# Side-chain replacements in a minibinder against a Prolixibacter protein

The target is the dinitrogenase iron-molybdenum cofactor biosynthesis domain-containing protein from Prolixibacter.

Target sequence: MKESLRFAFAVNQGHAFEKKHFGEAERFLIYEHRDDELSLIDEYQNPFIQSGEEFLHGSPRKGKAIISFLKELGVDVLVAREFGRNLHMVREYFIPVIISATCIGEVTEVLLKHIYWLKEEKRKTVRHYALYQINLGILKMPQRFDKNYQTEEQ

Starting binder sequence: MSPELEEIAKALEARPVNGETLKGVRQIIDFIKKREERIQKELAEVKANGEDTSEIEEKLKELNENGKEAFEYFSELADKIEKALKQ

Modelled complex:
């Protein structure tokens, strides 16, 4: 059985985590956990980054397009500073991890330490994955993050 | 094409005709190729280990059919954009 886990990190051009909504990320770094290592295997420019006023359409289409893109990349876990309104859609397809740090190395260390917990979450047969948070170097399992994100499911 | 690739196509077609859109379309073409290559590698590894390949072969067949259609679609879209930019 394959025991890999694939992560997308929502970052800016300097490879620091994007401060805003994951859809504003300039780049997605693809990390994969395999053979007890968590390593960068690929990266992509966000193909929708300059889609503001030219879309003439709200953010839902942009968010759905990005989610579709990451799903096609085989992503299991989406790591970002903010998910915005799209959190409920994100949880349908990915395990969301909210981080407060901007440094990739700090985040990869925590994810690696808790990789078993994330693999267990992936194995669940749920409609929406739990929301995880990295705070002060600790991966925390799910909290009521924001009532606005959850009103559609209640 | 898969519903996900159709959604990506709709989003790219709604963008203005410019170099950034072309770059985005070309990036989609690239990951379609990379995804197929990765699954082919995985199949070869499973076969080499003498393991049951039926699940991977079914997935690969589905990806090949959708991937070929998508590759042609996005390649044509890239060609259209490229042509428009030369005018």
């Amino acid at each position: 059985m394959k025991e890999s886990l694939r992560f997308a990190f929502a970052v800016n051009q300097g490879h620091a985590f994007e401060k805003k909504h994951f859809g504003e990320a300039e780049r997605f770094l693809i990390y994969e956990h395999r053979d007890d290592e968590l390593s960068l295997i690929d990266e992509y420019q966000n193909p929708f980054i300059q889609s503001g006023e030219e879309f003439l359409h709200g953010s839902p289409r942009k968010g759905k397009a990005i989610i579709s893109f990451l799903k096609e990349l085989g992503v299991d876990v989406l790591v970002a500073r903010e998910f915005g309104r799209n959190l409920h859609m994100v949880r349908e397809y990915f395990i969301p991890v909210i981080i407060s740090a901007t440094c990739i190395g700090e985040v990869t260390e925590v994810l690696l330490k808790h990789i078993y917990w994330l693999k267990e979450e992936k194995r669940k047969t749920v409609r929406h994955y739990a929301l995880y948070q990295i705070n002060l170097g600790i991966l925390k399992m799910p909290q009521r993050f924001d009532k606005n994100y959850q009103t559609e499911e209640q | 094409m898969s519903p996900e690739l159709e959604e990506i196509a709709k989003a790219l077609e709604a963008r203005p005709v410019n170099g950034e859109t072309l770059k985005g379309v070309r990036q989609i073409i690239d990951f379609i190729k990379k995804r197929e290559e990765r699954i082919q590698k995985e199949l070869a590894e499973v076969k080499a280990n003498g393991e049951d390949t039926s699940e991977i072969e079914e997935k690969l067949k589905e990806l090949n059919e959708n991937g070929k259609e998508a590759f042609e679609y996005f390649s044509e879209l890239a060609d259209k954009i490229e042509k428009a930019l030369k005018q």

All complexes described here are computed models, and the binding outcomes drawn from them are predictions rather than measurements.

## Q27L

The Q27L variant's predicted binding far outperforms that of the starting design. In the binder's second helix, Gln27 lies against target Gln45 and hydrogen-bonds to its backbone. Leucine gives up that bond but touches both Gln45 and Pro47, suggesting that this patch suits a nonpolar side chain. Elsewhere, binder Glu20 gains a hydrogen bond to the backbone of target Ser51, and binder Arg38 a salt bridge with target Asp42. This variant becomes the running best.

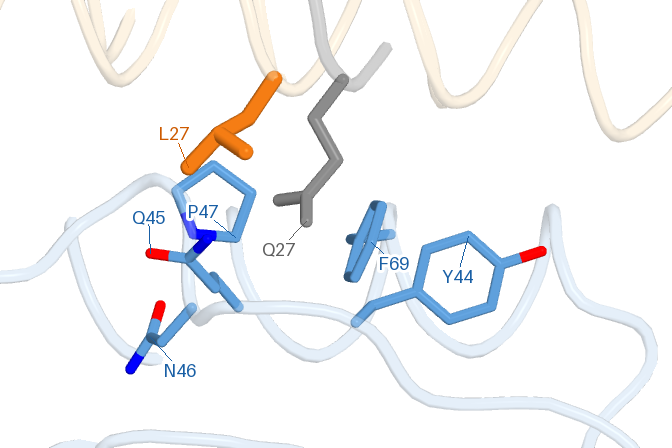
Q27L, with the old side chain in gray, the new one in orange, and target residues including Gln45 and Pro47 in blue. Dashes in these pictures mark polar contacts in a single prediction; a bond that most other predictions lack is treated as absent in the text.

## E4D+R38Q

The E4D+R38Q variant is modelled to engage the target about as strongly as the running best does. In the binder's first helix, Asp4 keeps glutamate's salt bridge with target Lys71 and adds a hydrogen bond to Ser68, but remains near the like charge of Glu72. Binder Gln38 loses both arginine's attraction to target Asp42 and its proximity to the positive Arg6. Gains and losses may cancel, and neither replacement is kept.

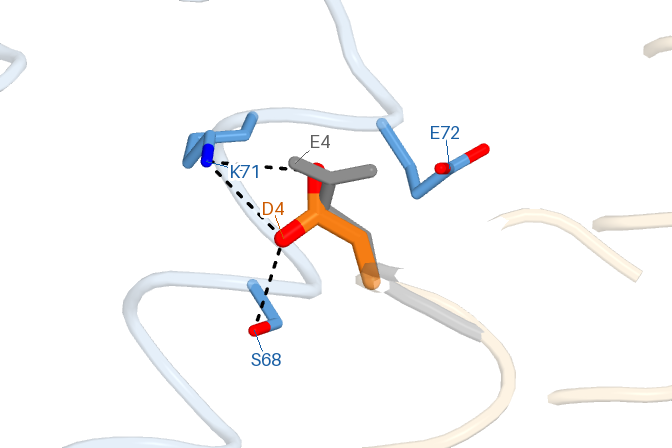
E4D beside target Ser68, Lys71 and Glu72.

## F31N

As a result of F31N, much predicted affinity is lost. Phe31, in the binder's second helix, rests against target Tyr44, Phe69, Glu72 and Leu73. The variant has no reliably modelled placement, so its contacts are unknown, but a small polar amide is probably a poor match for this largely hydrophobic surface. The running best is unchanged.

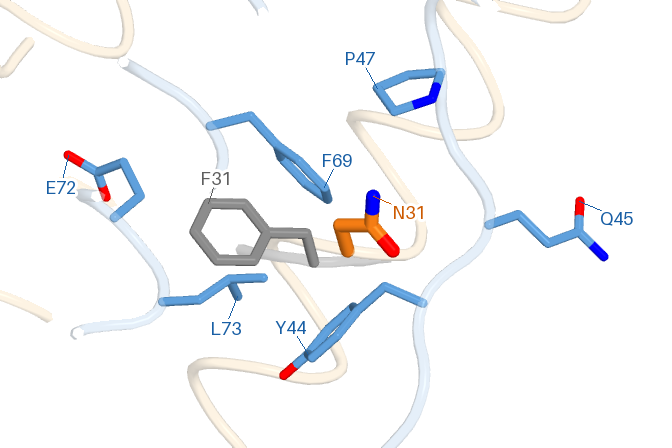
F31N among target residues including Tyr44, Phe69 and Leu73.

## E4N+F31M

In the E4N+F31M variant, the predicted bond with the target is stronger than in the running best. Binder Asn4 still touches target Ser68, Lys71 and Glu72, shedding both the salt bridge and the charge repulsion. Binder Met31, flexible and nonpolar, meets the same residues as phenylalanine, while binder Lys34 gains a hydrogen bond to the backbone of target Glu43. Either replacement could be responsible, and both are carried forward.

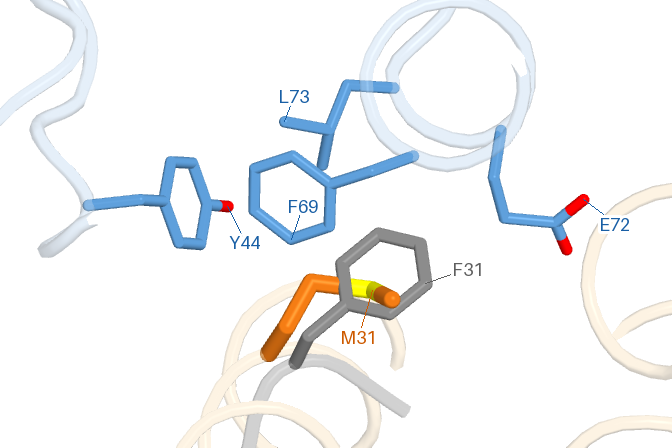
F31M with target Tyr44, Phe69, Glu72 and Leu73.

## E7I

The E7I variant is expected to keep roughly the affinity of the running best. In the binder's first helix, both glutamate and isoleucine lie against target Lys64 and Ser68, so the charge seems dispensable. Binder Arg15 gains a salt bridge with target Glu53, and binder Asn18 and Thr21 gain hydrogen bonds to target Gln50, without evident benefit. The variant is set aside.

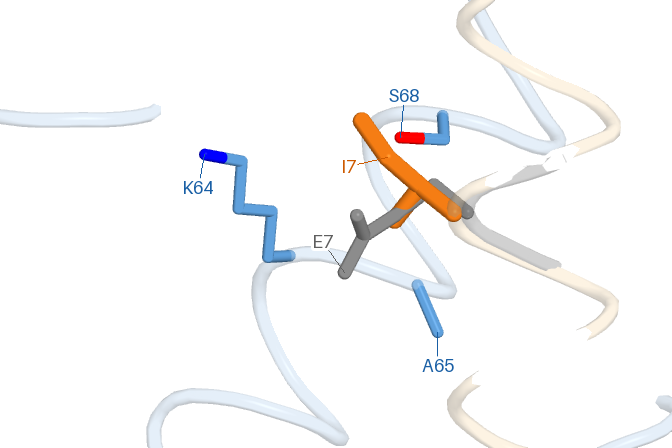
E7I beside target Lys64, Ala65 and Ser68.

## N4T+A14V+E20D+I28V

According to the prediction, N4T+A14V+E20D+I28V makes the binder much worse at holding the target. The binder sits differently: Val14 meets target His114 and Trp117, whereas alanine only grazes Arg61. Binder positions 4, 20 and 28 lose their steady contacts, around target Ser68, Ser51 and Phe69 respectively. Shortening binder Glu20 and Ile28 may undermine the original arrangement, but no single cause is isolated. None of these replacements is kept.

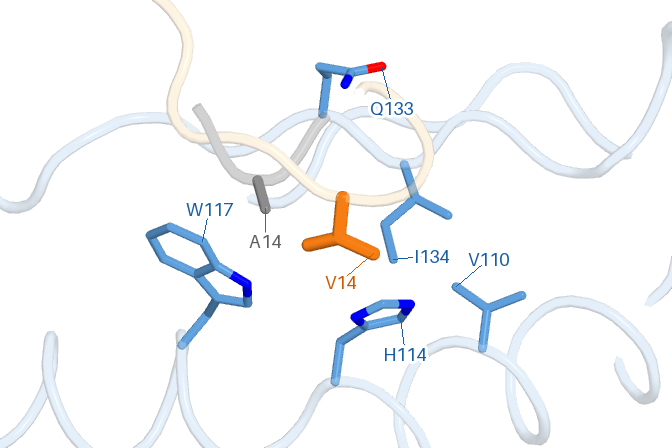
A14V near target His114 and Trp117, with the old binder laid onto the new pose.

## M31R+K34R

The M31R+K34R variant's computed binding falls far short of the running best. No trustworthy complex emerges. In the running best, binder Met31 covers target Tyr44, Phe69 and Leu73, while binder Lys34 pairs with target Asp42. Arginine preserves the charge at position 34 but brings one to the hydrophobic patch at 31, where burial is plausibly costly. The pair is discarded.

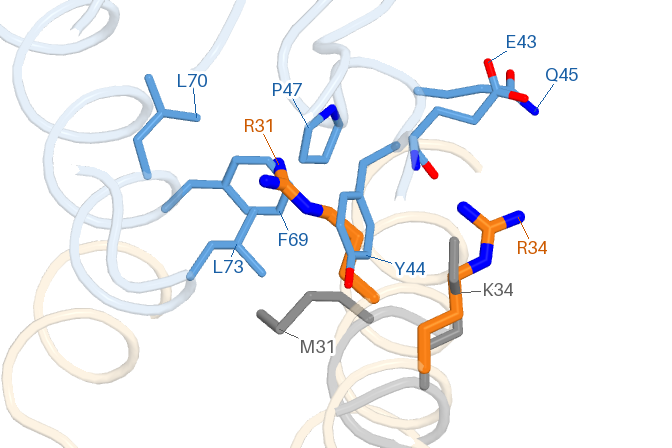
M31R+K34R laid onto the earlier design's pose, near target Glu43, Tyr44, Phe69 and Leu73.

## G24A

The G24A variant is predicted to engage the target about as strongly as the running best does. Gly24, in the binder's second helix, scarcely reaches target Pro47, and alanine's methyl group makes fuller contact. However, binder Glu20 loses its hydrogen bonds to target Ser51, and binder Arg15 its packing against target Gln50. These changes may offset each other, and glycine stays.

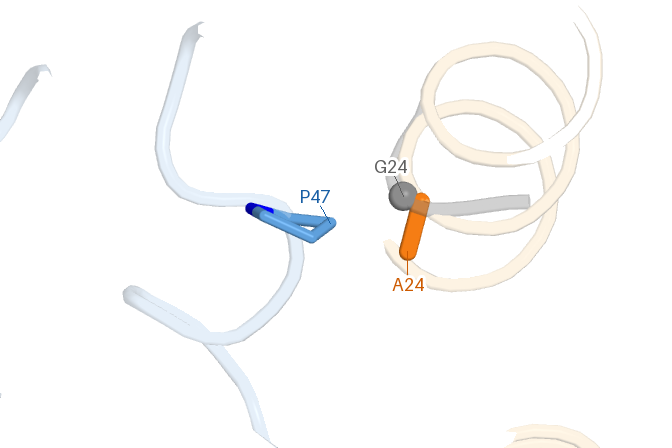
G24A next to target Pro47.

## K34E+R35S

As a result of K34E+R35S, predicted affinity drops sharply. In the running best, Lys34 and Arg35 of the binder's second helix form salt bridges with target Asp42 and Glu72, respectively. The variant cannot be placed with confidence, but reversing one charge and removing the other likely spoils the match with these acidic residues. Neither replacement is retained.

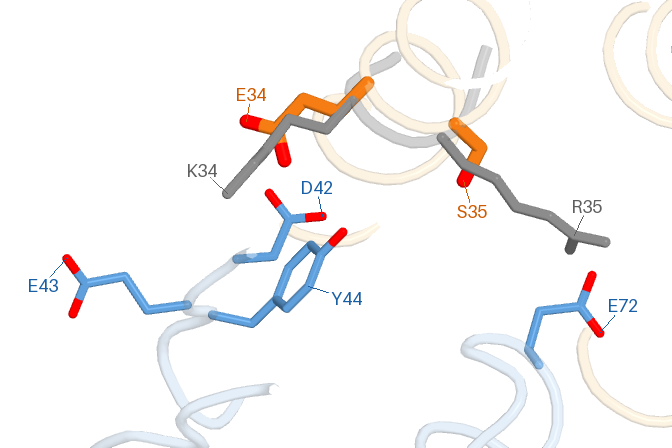
K34E+R35S laid onto the earlier design's pose, with target Asp42, Glu43, Tyr44 and Glu72.

## L5V+E7I+A11E+R15E

In the L5V+E7I+A11E+R15E variant, the modelled bond with the target is weaker than in the running best. Binder Val5 and Ile7 keep their predecessors' partners, and Glu11 extends from the first helix to target Phe48, Arg61, Lys62 and Ala65. In the binder's loop, Arg15 hydrogen-bonds to the backbone of target Pro47, Phe48 and Ile49, whereas glutamate contacts only Gln50. Binder Glu20 also lets go of target Ser51. These losses may outweigh the added packing, and the variant is dropped.

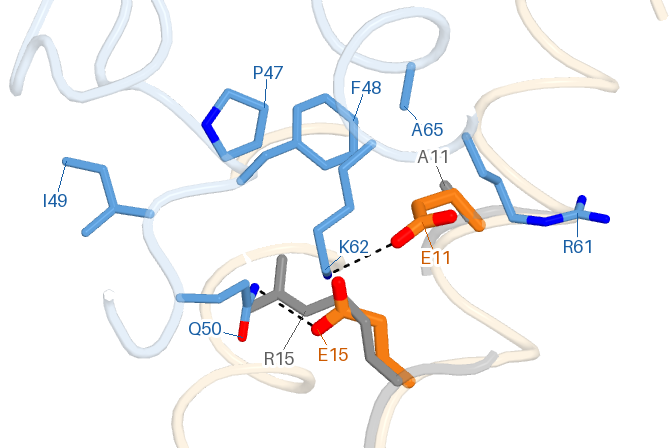
R15E and A11E with target residues including Phe48, Gln50, Arg61 and Lys62.

## N18Y

The N18Y variant is expected to lose much of its affinity for the target. Asn18, in the binder's loop, has no persistent target contact in the running best, and the variant yields no dependable placement. The contacts therefore do not explain the loss. Asparagine stays.

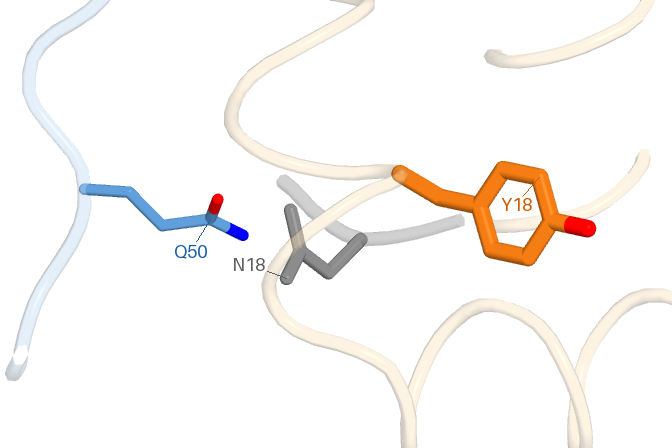
N18Y laid onto the earlier design's pose, near target Gln50.

## K23R+L27V

According to the prediction, K23R+L27V makes the binder neither clearly better nor worse at holding the target. In the binder's second helix, Arg23 loses lysine's marginal contact with target Gln45. Binder Val27 keeps target Pro47 and exchanges Gln45 for Tyr44 and Phe69, suggesting that another aliphatic side chain can serve here. The running best stands.

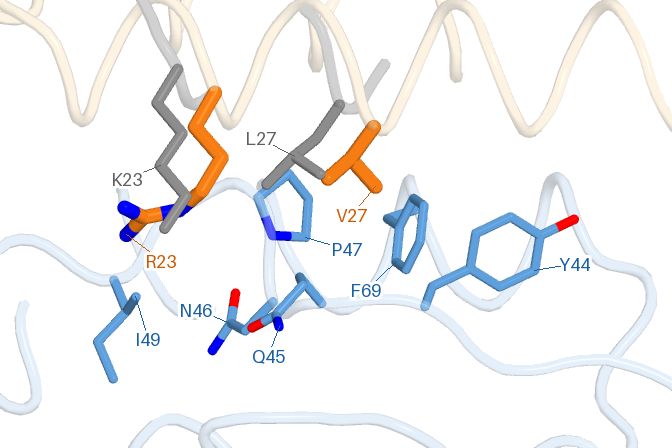
L27V and K23R with target residues including Tyr44, Gln45, Pro47 and Phe69.

## L27Q

The L27Q variant's predicted binding underperforms the running best. Restored to the binder, Gln27 regains its hydrogen bond to the backbone of target Gln45 and, like leucine, touches Gln45 and Pro47. Reaching Pro47 thus seems insufficient: leucine's advantage probably lies in being nonpolar, since an amide is costlier to remove from water. Leucine is retained.

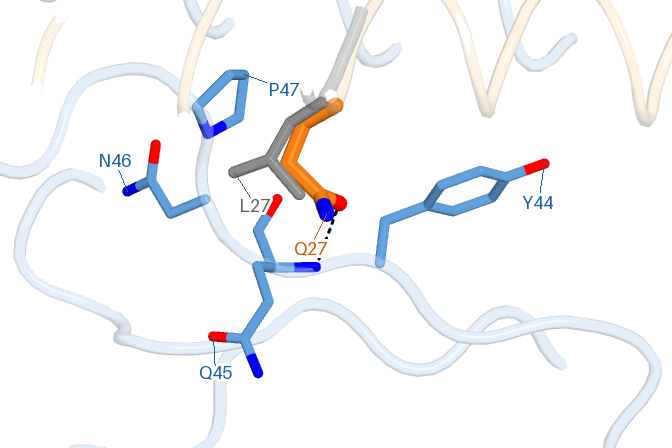
L27Q beside target Tyr44, Gln45, Asn46 and Pro47.

## E20T+I28Y

The E20T+I28Y variant is modelled to engage the target far less strongly than the running best does. In the binder's second helix, Thr20 loses glutamate's hydrogen bonds to target Ser51. Binder Tyr28 keeps target Phe69 and hydrogen-bonds to Glu72, but leaves Pro47. Binder Ser2 and Leu5 lose contacts with target Glu72, and binder Glu7 with target Ser68, hinting that the bulky ring displaces the first helix. Either replacement may contribute, and both are discarded.

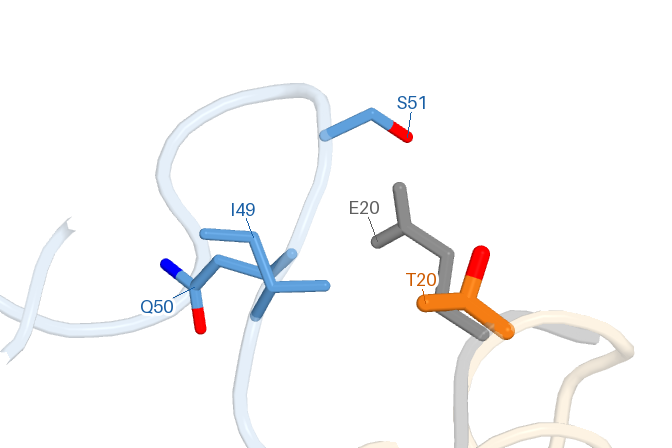
E20T with target Ile49, Gln50 and Ser51.

## K34R

As a result of K34R, predicted affinity is essentially neither gained nor lost. Binder Arg34 reproduces lysine's salt bridge with target Asp42, backbone hydrogen bond to Glu43 and packing against Tyr44. This tolerance points to M31R as the likely cause of the loss in M31R+K34R. Lysine stays.

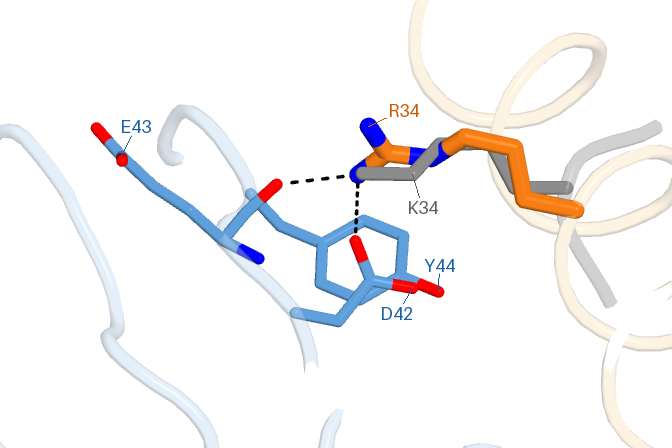
K34R beside target Asp42, Glu43 and Tyr44.

## E7I+A11Y+Q40R+N49R

In the E7I+A11Y+Q40R+N49R variant, the computed bond with the target is stronger than in the running best. Binder Ala11 merely brushes target Ala65, whereas tyrosine spreads across Phe48, Arg61, Lys62 and Ala65. Binder Ile7, which makes little difference alone, keeps its partners, and Arg40 and Arg49 in the second helix make no lasting target contact. Aromatic packing at position 11 is a plausible explanation, though not an isolated one, and glutamate reaches the same residues in a variant that fares worse. All four replacements are carried forward.

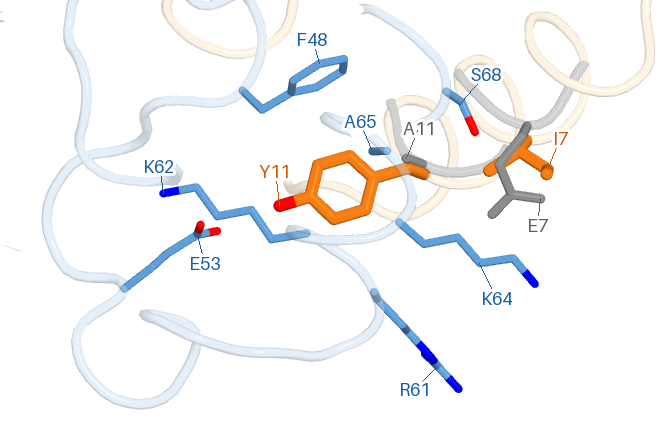
A11Y and E7I with target residues including Phe48, Arg61, Lys62, Lys64 and Ser68.

## E4N+E7I+A11Y+Q27L+F31M+Q40R+N49R

The overall best design combines these replacements. Its interface is modelled with confidence, and it is predicted to bind far better than the starting design.

Final binder sequence: MSPNLEIIAKYLEARPVNGETLKGVRLIIDMIKKREERIRKELAEVKARGEDTSEIEEKLKELNENGKEAFEYFSELADKIEKALKQ

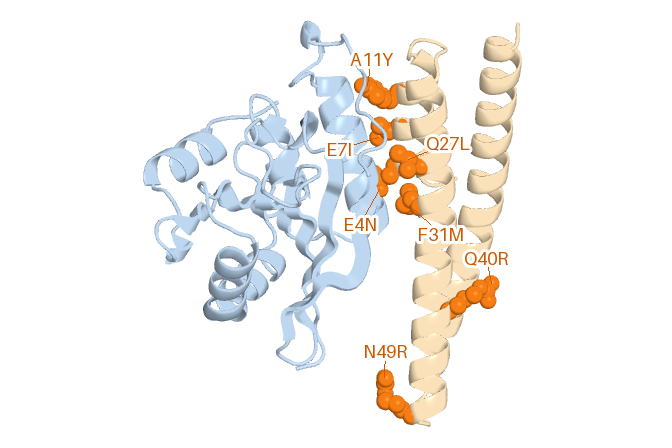
The final complex, with the target in pale blue, the binder in pale orange, and side chains that differ from the start as orange spheres.

## What the predictions favor

The predictions favor a nonpolar center on the binder's second helix. Position 27 suits leucine, and apparently valine, against target Pro47. Position 31 suits methionine or phenylalanine against target Tyr44, Phe69 and Leu73, with binder Ile28 alongside. On the first helix, binder Ile8 and Leu12, which are never varied, cover target Phe48. A neutral Asn4 and an aromatic Tyr11 on the binder each accompany improvements, although only in combination with other replacements.

Around this center, the favored designs keep polar partners: binder Arg15 and Glu20 at the target loop containing Gln50 and Ser51, lysine or arginine at binder position 34 near target Asp42 and Glu43, and binder Arg35 against target Glu72.

The predictions argue against polar or charged residues at binder position 31, glutamine at 27 and tyrosine at 18. With less certainty, because the replacements come in groups, they also disfavor shortening Glu20, changing the size of Ile28, and removing the binder's positive charges at positions 15, 34 and 35.